Mutational analysis of an antibody Fv against crustacean hyperglycemic hormone B

The target is crustacean hyperglycemic hormone B of the crayfish Cherax destructor. Its site is largely helical and mixes aliphatic side chains with charged and polar ones.

Target sequence: QVFDQACKGVYDRAIFKKLDRVCDDCYNLYRKPYVATSCRQNCYSNLVFRQCLDDLLLVDVVDEYVSGVQIV

Starting Fv: VH: QVQLVQSGAEVKKPGASVKVSCKASGYTFIDFAIHWVRQAPGQGLEWMGYIWLAYDAIKYNEKFKGKATMTSDTSASTAYMELSSLRSDDTAVYYCARGADPRAMFLYWGQGTTVTVSS VL: DIVMTQSPSTLSASVGDRVTITCKASQSVRSSLAWYQQKPGKAPKLLISDASNLQSGVPSRFSGSGSGTEFTLTISSLQPDDFATYFCQQGRYSPITFGQGTKLEIK

Here is the predicted structure of the unmutated complex.
């Protein structure tokens, strides 16, 4: 198990690997460092991350991952 | 250089199945989705879905659920699409495609596989 | 499903003409729109991504514009190689959808 201080809890490493990859792939679309940073804010619970899911056509596929991270 | 090479043309009878292959080269296979797009004779393009192994993701256009099954062989860098219970209106050219980046803006296309279903 | 409607369905033009093809989406796709050229027996060729980004190797006479629900593809001076069928495609919402196509014919 891996702790991320921004997530304030216990989480599955495989889930976070995929969430982190969403942000990497999104950076490849926009090529701006602030996109990569903003995408990861608040334990991936932010509008940049959701926009990235939309742009990559991953919304339905990754919703299971997001619910597993317990975001408040 | 990115290449997508598809299997050859198929002629099938109604009720049969067919499996089309799409061999990818020039990039890390799991990093990009492989999309499938069909084009019936004299008609436009229809998106069928994608397989994206980095996310363990398979997404189908609802229209083709139950007709199409997408699989892959990562060791062979090959995506497959199987069409079951073939009917004459399944006659089409089937393309695999990949984006230039992770989006579905298809820069790279296979040459197409013609599937003809006739009695 | 987002319906992509192209106009005109067929366009007759002469070499040297400026031509415009319109694509309308049934709801906003922001800038997630591509244009393709297809010749008989060939796979589609990507011309424009993100509504206006010209792909490498595509002649500068091709340009794209628009956002939201209305988009245009413009060929500023038509060349013999440009007679083909053109498709728009939205990439924002699943299922991905294409316009019905515009056949550009020699007059």
């Amino acid at each position: 198990q891996v702790f991320d201080q921004a997530c304030k809890g216990v989480y599955d490493r495989a889930i976070f690997k995929k969430l982190d990859r969403v942000c990497d792939d999104c950076y490849n679309l926009y090529r701006k460092p602030y996109v990569a940073t903003s995408c990861r804010q608040n334990c991936y619970s932010n509008l940049v991350f959701r926009q990235c899911l939309d742009d990559l056509l991953l919304v339905d596929v990754v919703d299971e991952y997001v619910s597993g991270v317990q975001i408040v | 250089q990115v290449q997508l090479v598809q299997s050859g043309a198929e002629v099938k009878k109604p009720g049969a199945s067919v499996k089309v292959s799409c061999k990818a080269s020039g990039y890390t296979f799991i990093d990009f989705a492989i999309h499938w797009v069909r084009q019936a004779p004299g008609q436009g393009l229809e998106w069928m879905g994608y397989i994206w192994l980095a996310y363990d993701a398979i997404k189908y256009n609802e229209k083709f659920k139950g007709k199409a099954t997408m699989t892959s062989d990562t060791s062979a860098s090959t995506a497959y699409m199987e069409l079951s219970s073939l009917r004459s209106d399944d006659t089409a050219v089937y393309y695999c495609a990949r984006g230039a980046d992770p989006r579905a803006m298809f820069l790279y296309w296979g040459q197409g596989t013609t599937v003809t279903v006739s009695s | 499903d987002i319906v992509m409607t192209q106009s005109p369905s067929t366009l007759s033009a002469s070499v040297g003409d400026r031509v415009t093809i319109t694509c309308k989406a049934s709801q906003s796709v922001r800038s997630s729109l591509a244009w393709y050229q297809q010749k008989p027996g060939k796979a589609p060729k990507l011309l424009i991504s993100d509504a206006s980004n010209l792909q490498s190797g595509v002649p500068s006479r091709f340009s794209g514009s628009g956002s939201g629900t209305e988009f245009t593809l413009t060929i500023s001076s038509l060349q013999p190689d440009d007679f083909a069928t053109y498709f728009c495609q939205q990439g924002r919402y699943s299922p991905i959808t294409f316009g019905q196509g515009t056949k550009l014919e020699i007059k």

Nothing here is measured: all structures and effects on binding are computed predictions. Numbering is sequential along each chain, not by an antibody scheme. All mutations are in the binder, and other residues without a chain label are the target's. Each mutant derives from the best design so far, the incumbent, which stays unless a replacement is stated.

1. Light-chain Y93W enlarges a CDR-L3 residue that grazes L57. Carrying it, the binder is predicted to match the incumbent. The tryptophan finds no steady contact, suggesting that its extra surface goes unused.

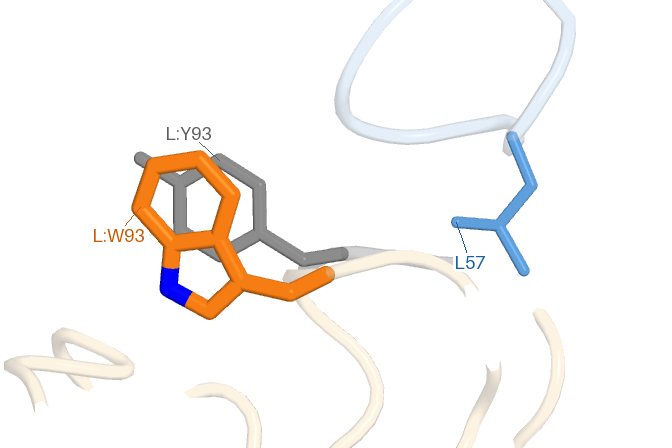
Light-chain Y93W beside L57, with the old side chain gray, the new one orange and target residues blue. In every panel, a dashed line is a polar contact in that particular model; the description keeps to bonds found in a majority of the models.

2. Heavy-chain Y50M/A57M/D101V/A104I alters residues that, respectively, hydrogen-bond to the L57 backbone, rest against V61, contact L29 and brush L57. Where these mutations are made, predicted affinity is preserved. Heavy-chain M50 loses the bond, but heavy-chain K59 supplies another to the same backbone. Heavy-chain M57 adds L58, heavy-chain V101 shifts to N28, and heavy-chain I104 meets L56 and L57, so gains may offset losses.

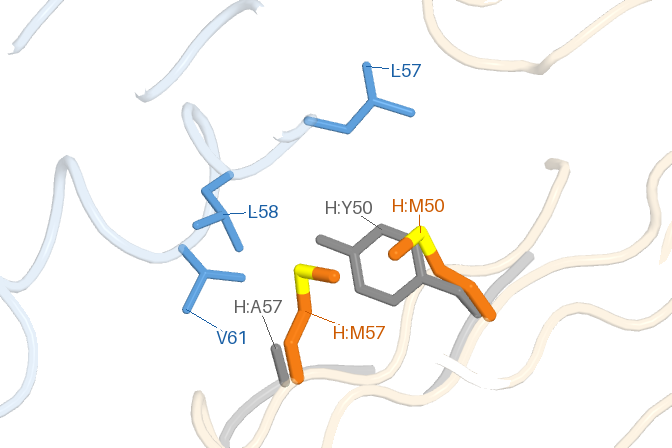
Heavy-chain Y50M/A57M with L57, L58 and V61.

3. Heavy-chain Y50I/R103K and light-chain R30Y/Y93M replace, in order, a hydrogen bond to the L57 backbone, packing against L29, a hydrogen bond to Q51 and a glancing contact with L57. The computed verdict is greatly reduced binding. No reliable pose emerges, and no single mutation can be blamed.

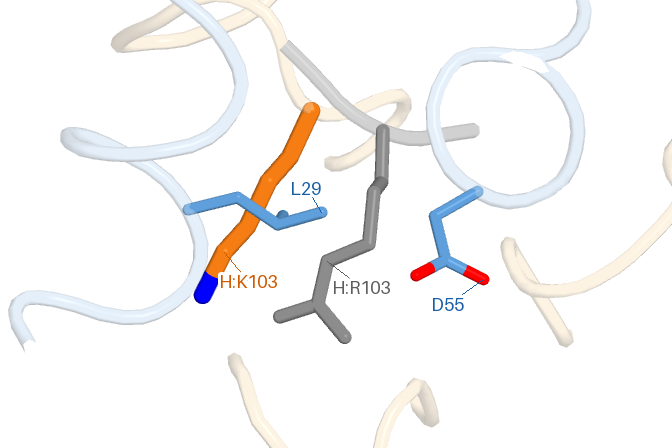
Heavy-chain R103K with L29 and D55.

4. Heavy-chain F29L changes a residue without steady target contact, and light-chain R92G one that skims D54, D55 and L57. Taken together, they appear neutral for predicted binding. The glycine remains near D54 and L57, while light-chain R30 gains a salt bridge to D55. The removed arginine probably contributes little in this setting.

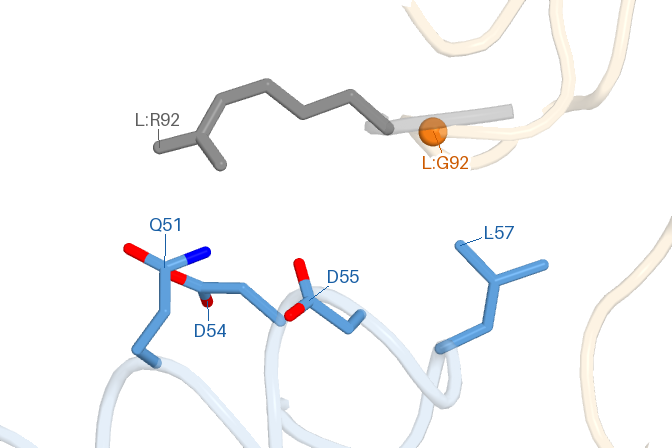
Light-chain R92G with Q51, D54, D55 and L57.

5. Heavy-chain M105S accompanies light-chain G91S/R92G/P95S. Only light-chain G91 and light-chain R92 reach the target, faintly, around L57. The set is best read as making no difference to predicted binding. The new light-chain residues remain marginal, and although heavy-chain contacts shift around N28, L29 and L57, the replaced side chains seem dispensable.

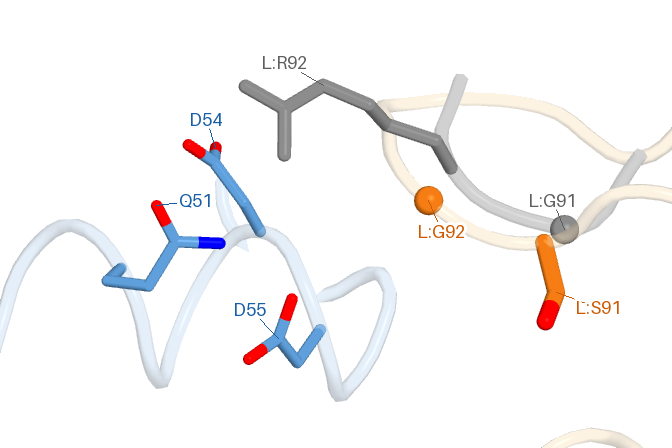
Light-chain G91S/R92G with Q51, D54 and D55.

6. Heavy-chain W52Y shrinks a CDR-H2 ring lying against L56 and L58. Set against the incumbent, the mutant is predicted to bind more weakly. Tyrosine hydrogen-bonds to D25 but leaves both leucines, suggesting that a polar bond cannot repay the loss of the indole's broad hydrophobic contact.

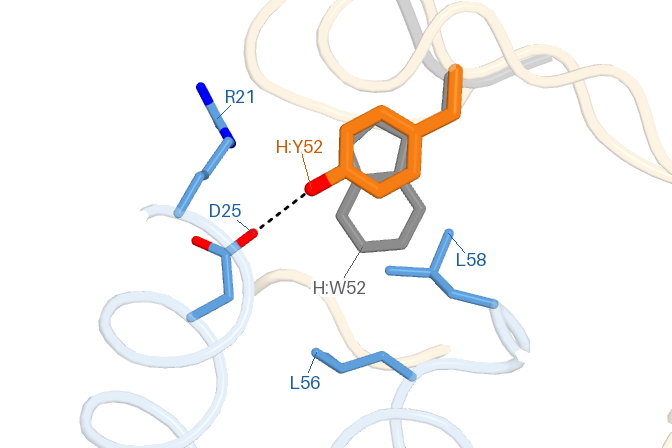
Heavy-chain W52Y with D25, L56 and L58.

7. Heavy-chain D31W/W52N/Y55L is combined with light-chain R92T, which lies at the fringe of the site. Heavy-chain D31 forms a salt bridge with R21, and heavy-chain W52 covers L56 and L58. Heavy-chain Y55 nestles against R21, V22 and L58, hydrogen-bonding to D25 and the R21 and V22 backbones. Carrying these mutations, the binder forms a far weaker predicted interaction than the incumbent. Its placement is uncertain, plausibly because aromatic packing and polar anchoring go together.

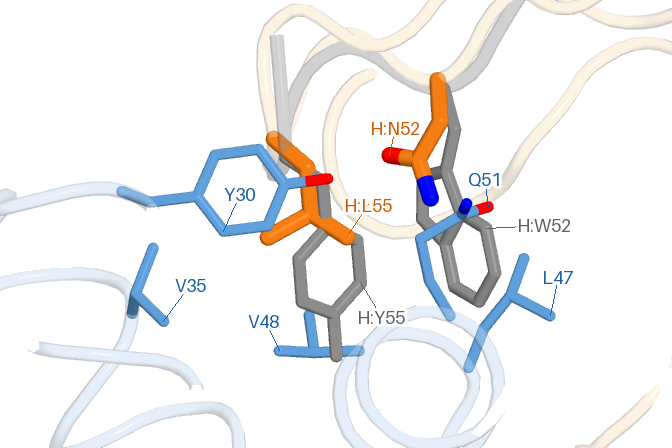
Heavy-chain W52N/Y55L with target Y30, V35, L47, V48 and Q51, the old binder overlaid on the new pose.

8. Heavy-chain D31Y/Y55W/D56Q alters that same tyrosine and the salt-bridge partners of R21 and K18, while light-chain R30L replaces the partner of Q51. Where these are made, predicted affinity falls steeply. No dependable pose is found. Removing two acids that face basic residues may contribute, as may the bulkier ring.

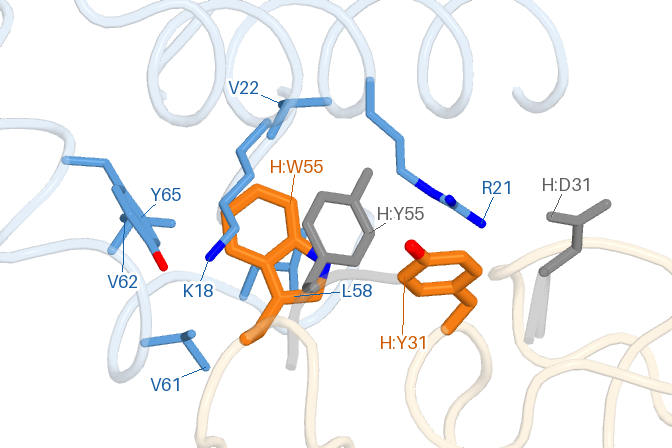
Heavy-chain D31Y/Y55W with K18, R21, V22, L58 and Y65.

9. Heavy-chain D31Y/Y55M/D56Q/D101L again changes the residues engaging K18, R21, V22 and D25, plus one touching L29. The verdict is a large drop in predicted binding, with no trustworthy pose. Flexible methionine serves no better than tryptophan here, although the shared loss of both salt bridges obscures its own effect.

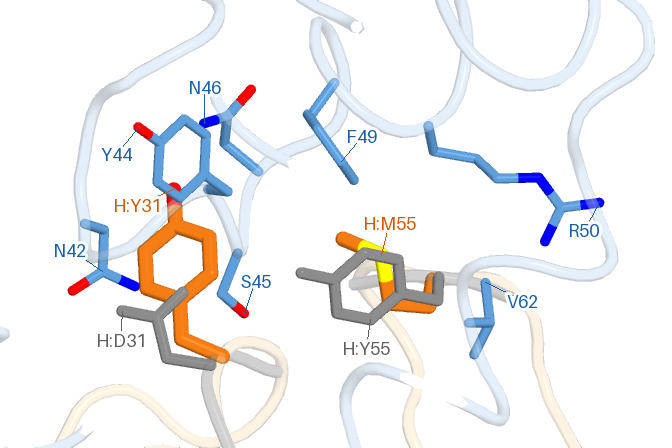
Heavy-chain D31Y/Y55M with Y44, N46, F49 and R50, the old binder overlaid on the new pose.

10. Heavy-chain Y50I replaces only the tyrosine bonded to the L57 backbone. Taken on its own, it appears to disfavor predicted binding strongly. The pose is unresolved, and this mutation could suffice to explain mutant 3. Since methionine is tolerated in mutant 2, either branched isoleucine fits poorly or the accompanying changes there compensate for the missing tyrosine.

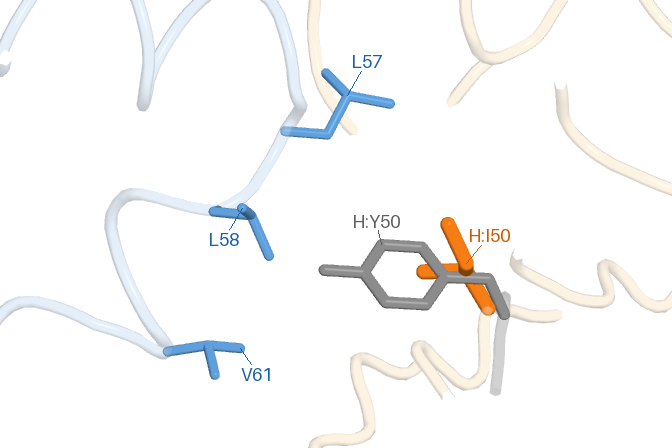
Heavy-chain Y50I with L57, L58 and V61.

11. Heavy-chain I34M/D101S is paired with light-chain A51T/G91S. Heavy-chain D101 contacts L29 and light-chain G91 grazes L57, while the others have no steady partner. On balance, the combination is computed to be neutral. Heavy-chain S101 loosens from L29, but heavy-chain P102 reaches N28 and heavy-chain R103 hydrogen-bonds to target Y30, perhaps making up the difference.

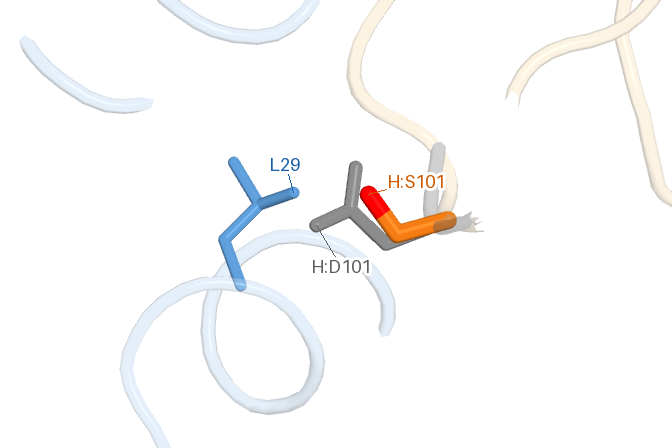
Heavy-chain D101S with L29.

12. Heavy-chain Y55I singles out the tyrosine engaging R21, V22, D25, L58 and, through its backbone, Y65. Compared with the incumbent, the mutant is predicted to bind far more weakly, and cannot be placed reliably. Isoleucine, like the leucine, tryptophan and methionine tried earlier, lacks the pairing of ring and hydroxyl that this position seems to need.

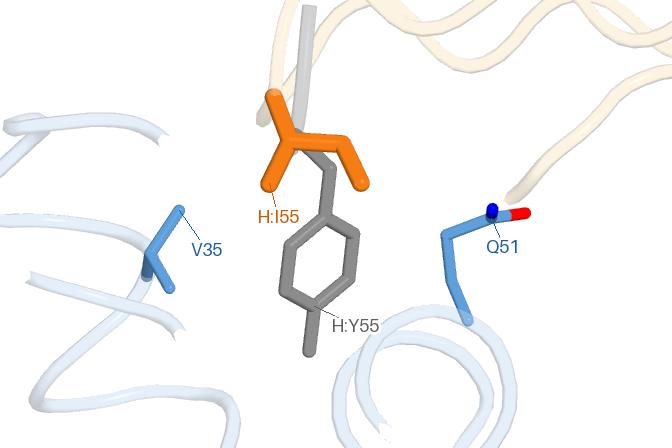
Heavy-chain Y55I with V35 and Q51, the old binder overlaid on the new pose.

13. Heavy-chain K59E/D101M/P102R/R103M reverses the charge paired with D60 and replaces three CDR-H3 residues lying against L29, the proline also contacting D25 and L56. Carrying these, the binder has a weaker modelled interaction than the incumbent. Heavy-chain R102 forms a salt bridge with D55 and heavy-chain M103 meets L57, but L29 is largely uncovered and heavy-chain E59 sits near the like-charged D60. Repulsion and lost packing may both contribute.

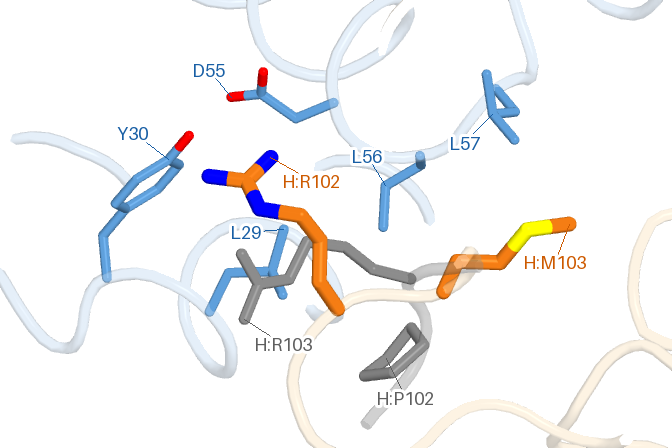
Heavy-chain P102R/R103M with L29, D55, L56 and L57, the old binder overlaid on the new pose.

14. Light-chain S94I replaces a small polar CDR-L3 residue that scarcely reaches L57. Where it is made, predicted affinity climbs slightly, and the mutant becomes the incumbent. Isoleucine settles against L57, probably burying hydrophobic surface that serine leaves exposed.

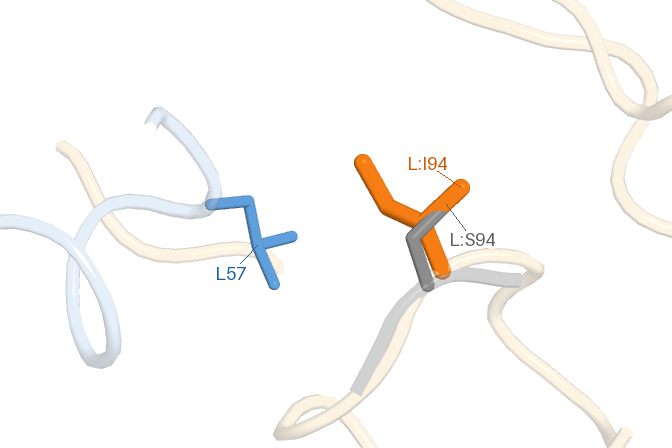
Light-chain S94I with L57.

15. Light-chain G91A/Y93R/I94L/I96V changes two residues that brush L57 and two isoleucines pressed against it. The predicted verdict is improved binding, and this mutant takes over as incumbent. Light-chain L94 keeps hold of L57 as light-chain V96 recedes. The unmutated light-chain R92 now packs and forms a salt bridge with D54, while heavy-chain K59 loses its bridge to D60. The reshaped loop may present that arginine better, but no mutation can be credited alone.

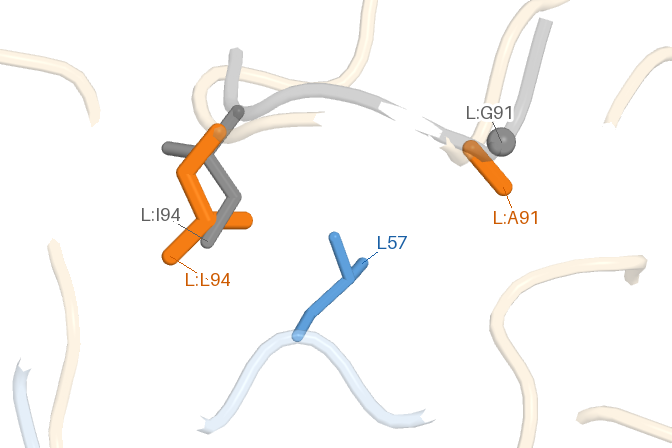
Light-chain G91A/I94L with L57.

16. Heavy-chain F29L/L107G alters CDR-H1 and CDR-H3 residues with no steady target contact. Taken as a pair, the mutations appear to favor predicted binding slightly, and both are kept. Neither new residue engages the target, so the contacts do not explain the gain.

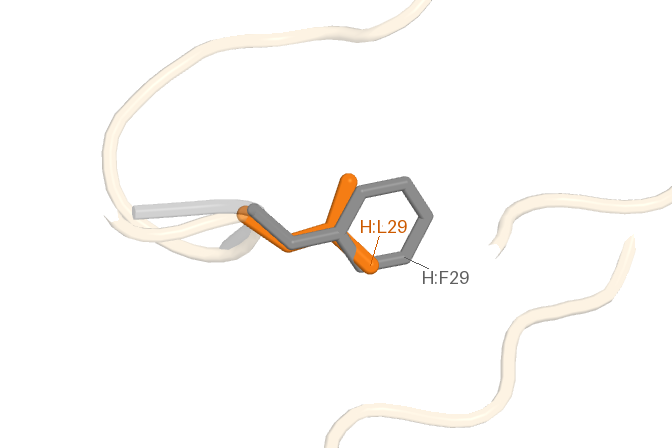
Heavy-chain F29L, with no target residue close enough to draw.

Mutant 16 is the best design overall, differing from the start by heavy-chain F29L/L107G and light-chain G91A/Y93R/S94L/I96V. It is predicted to bind far better than the starting Fv, with moderate confidence in its interface.

Final Fv: VH: QVQLVQSGAEVKKPGASVKVSCKASGYTLIDFAIHWVRQAPGQGLEWMGYIWLAYDAIKYNEKFKGKATMTSDTSASTAYMELSSLRSDDTAVYYCARGADPRAMFGYWGQGTTVTVSS VL: DIVMTQSPSTLSASVGDRVTITCKASQSVRSSLAWYQQKPGKAPKLLISDASNLQSGVPSRFSGSGSGTEFTLTISSLQPDDFATYFCQQARRLPVTFGQGTKLEIK

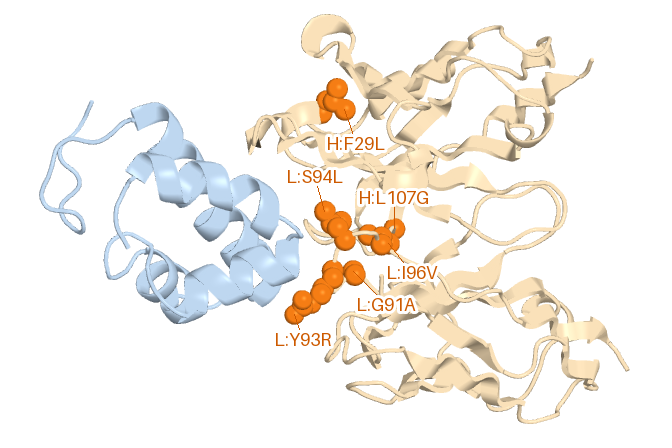
The final complex, with the target pale blue, the binder pale orange and side chains that differ from the start as orange spheres.

The predictions favor a binder built on three CDR-H2 aromatics: heavy-chain Y50 at the L57 backbone, heavy-chain W52 over L56 and L58, and heavy-chain Y55 among R21, V22 and D25. Acids at heavy-chain positions 31 and 56 complement R21 and K18, and CDR-H3 covers L29, although these features are never tested singly. In CDR-L3, the favored arrangement is a sizeable aliphatic residue at light-chain position 94 against L57, with light-chain R92 able to reach D54. The predictions argue against isoleucine at heavy-chain positions 50 and 55, against a smaller ring at heavy-chain position 52 and, less certainly, against placing an acid beside D60 or drawing CDR-H3 away from L29.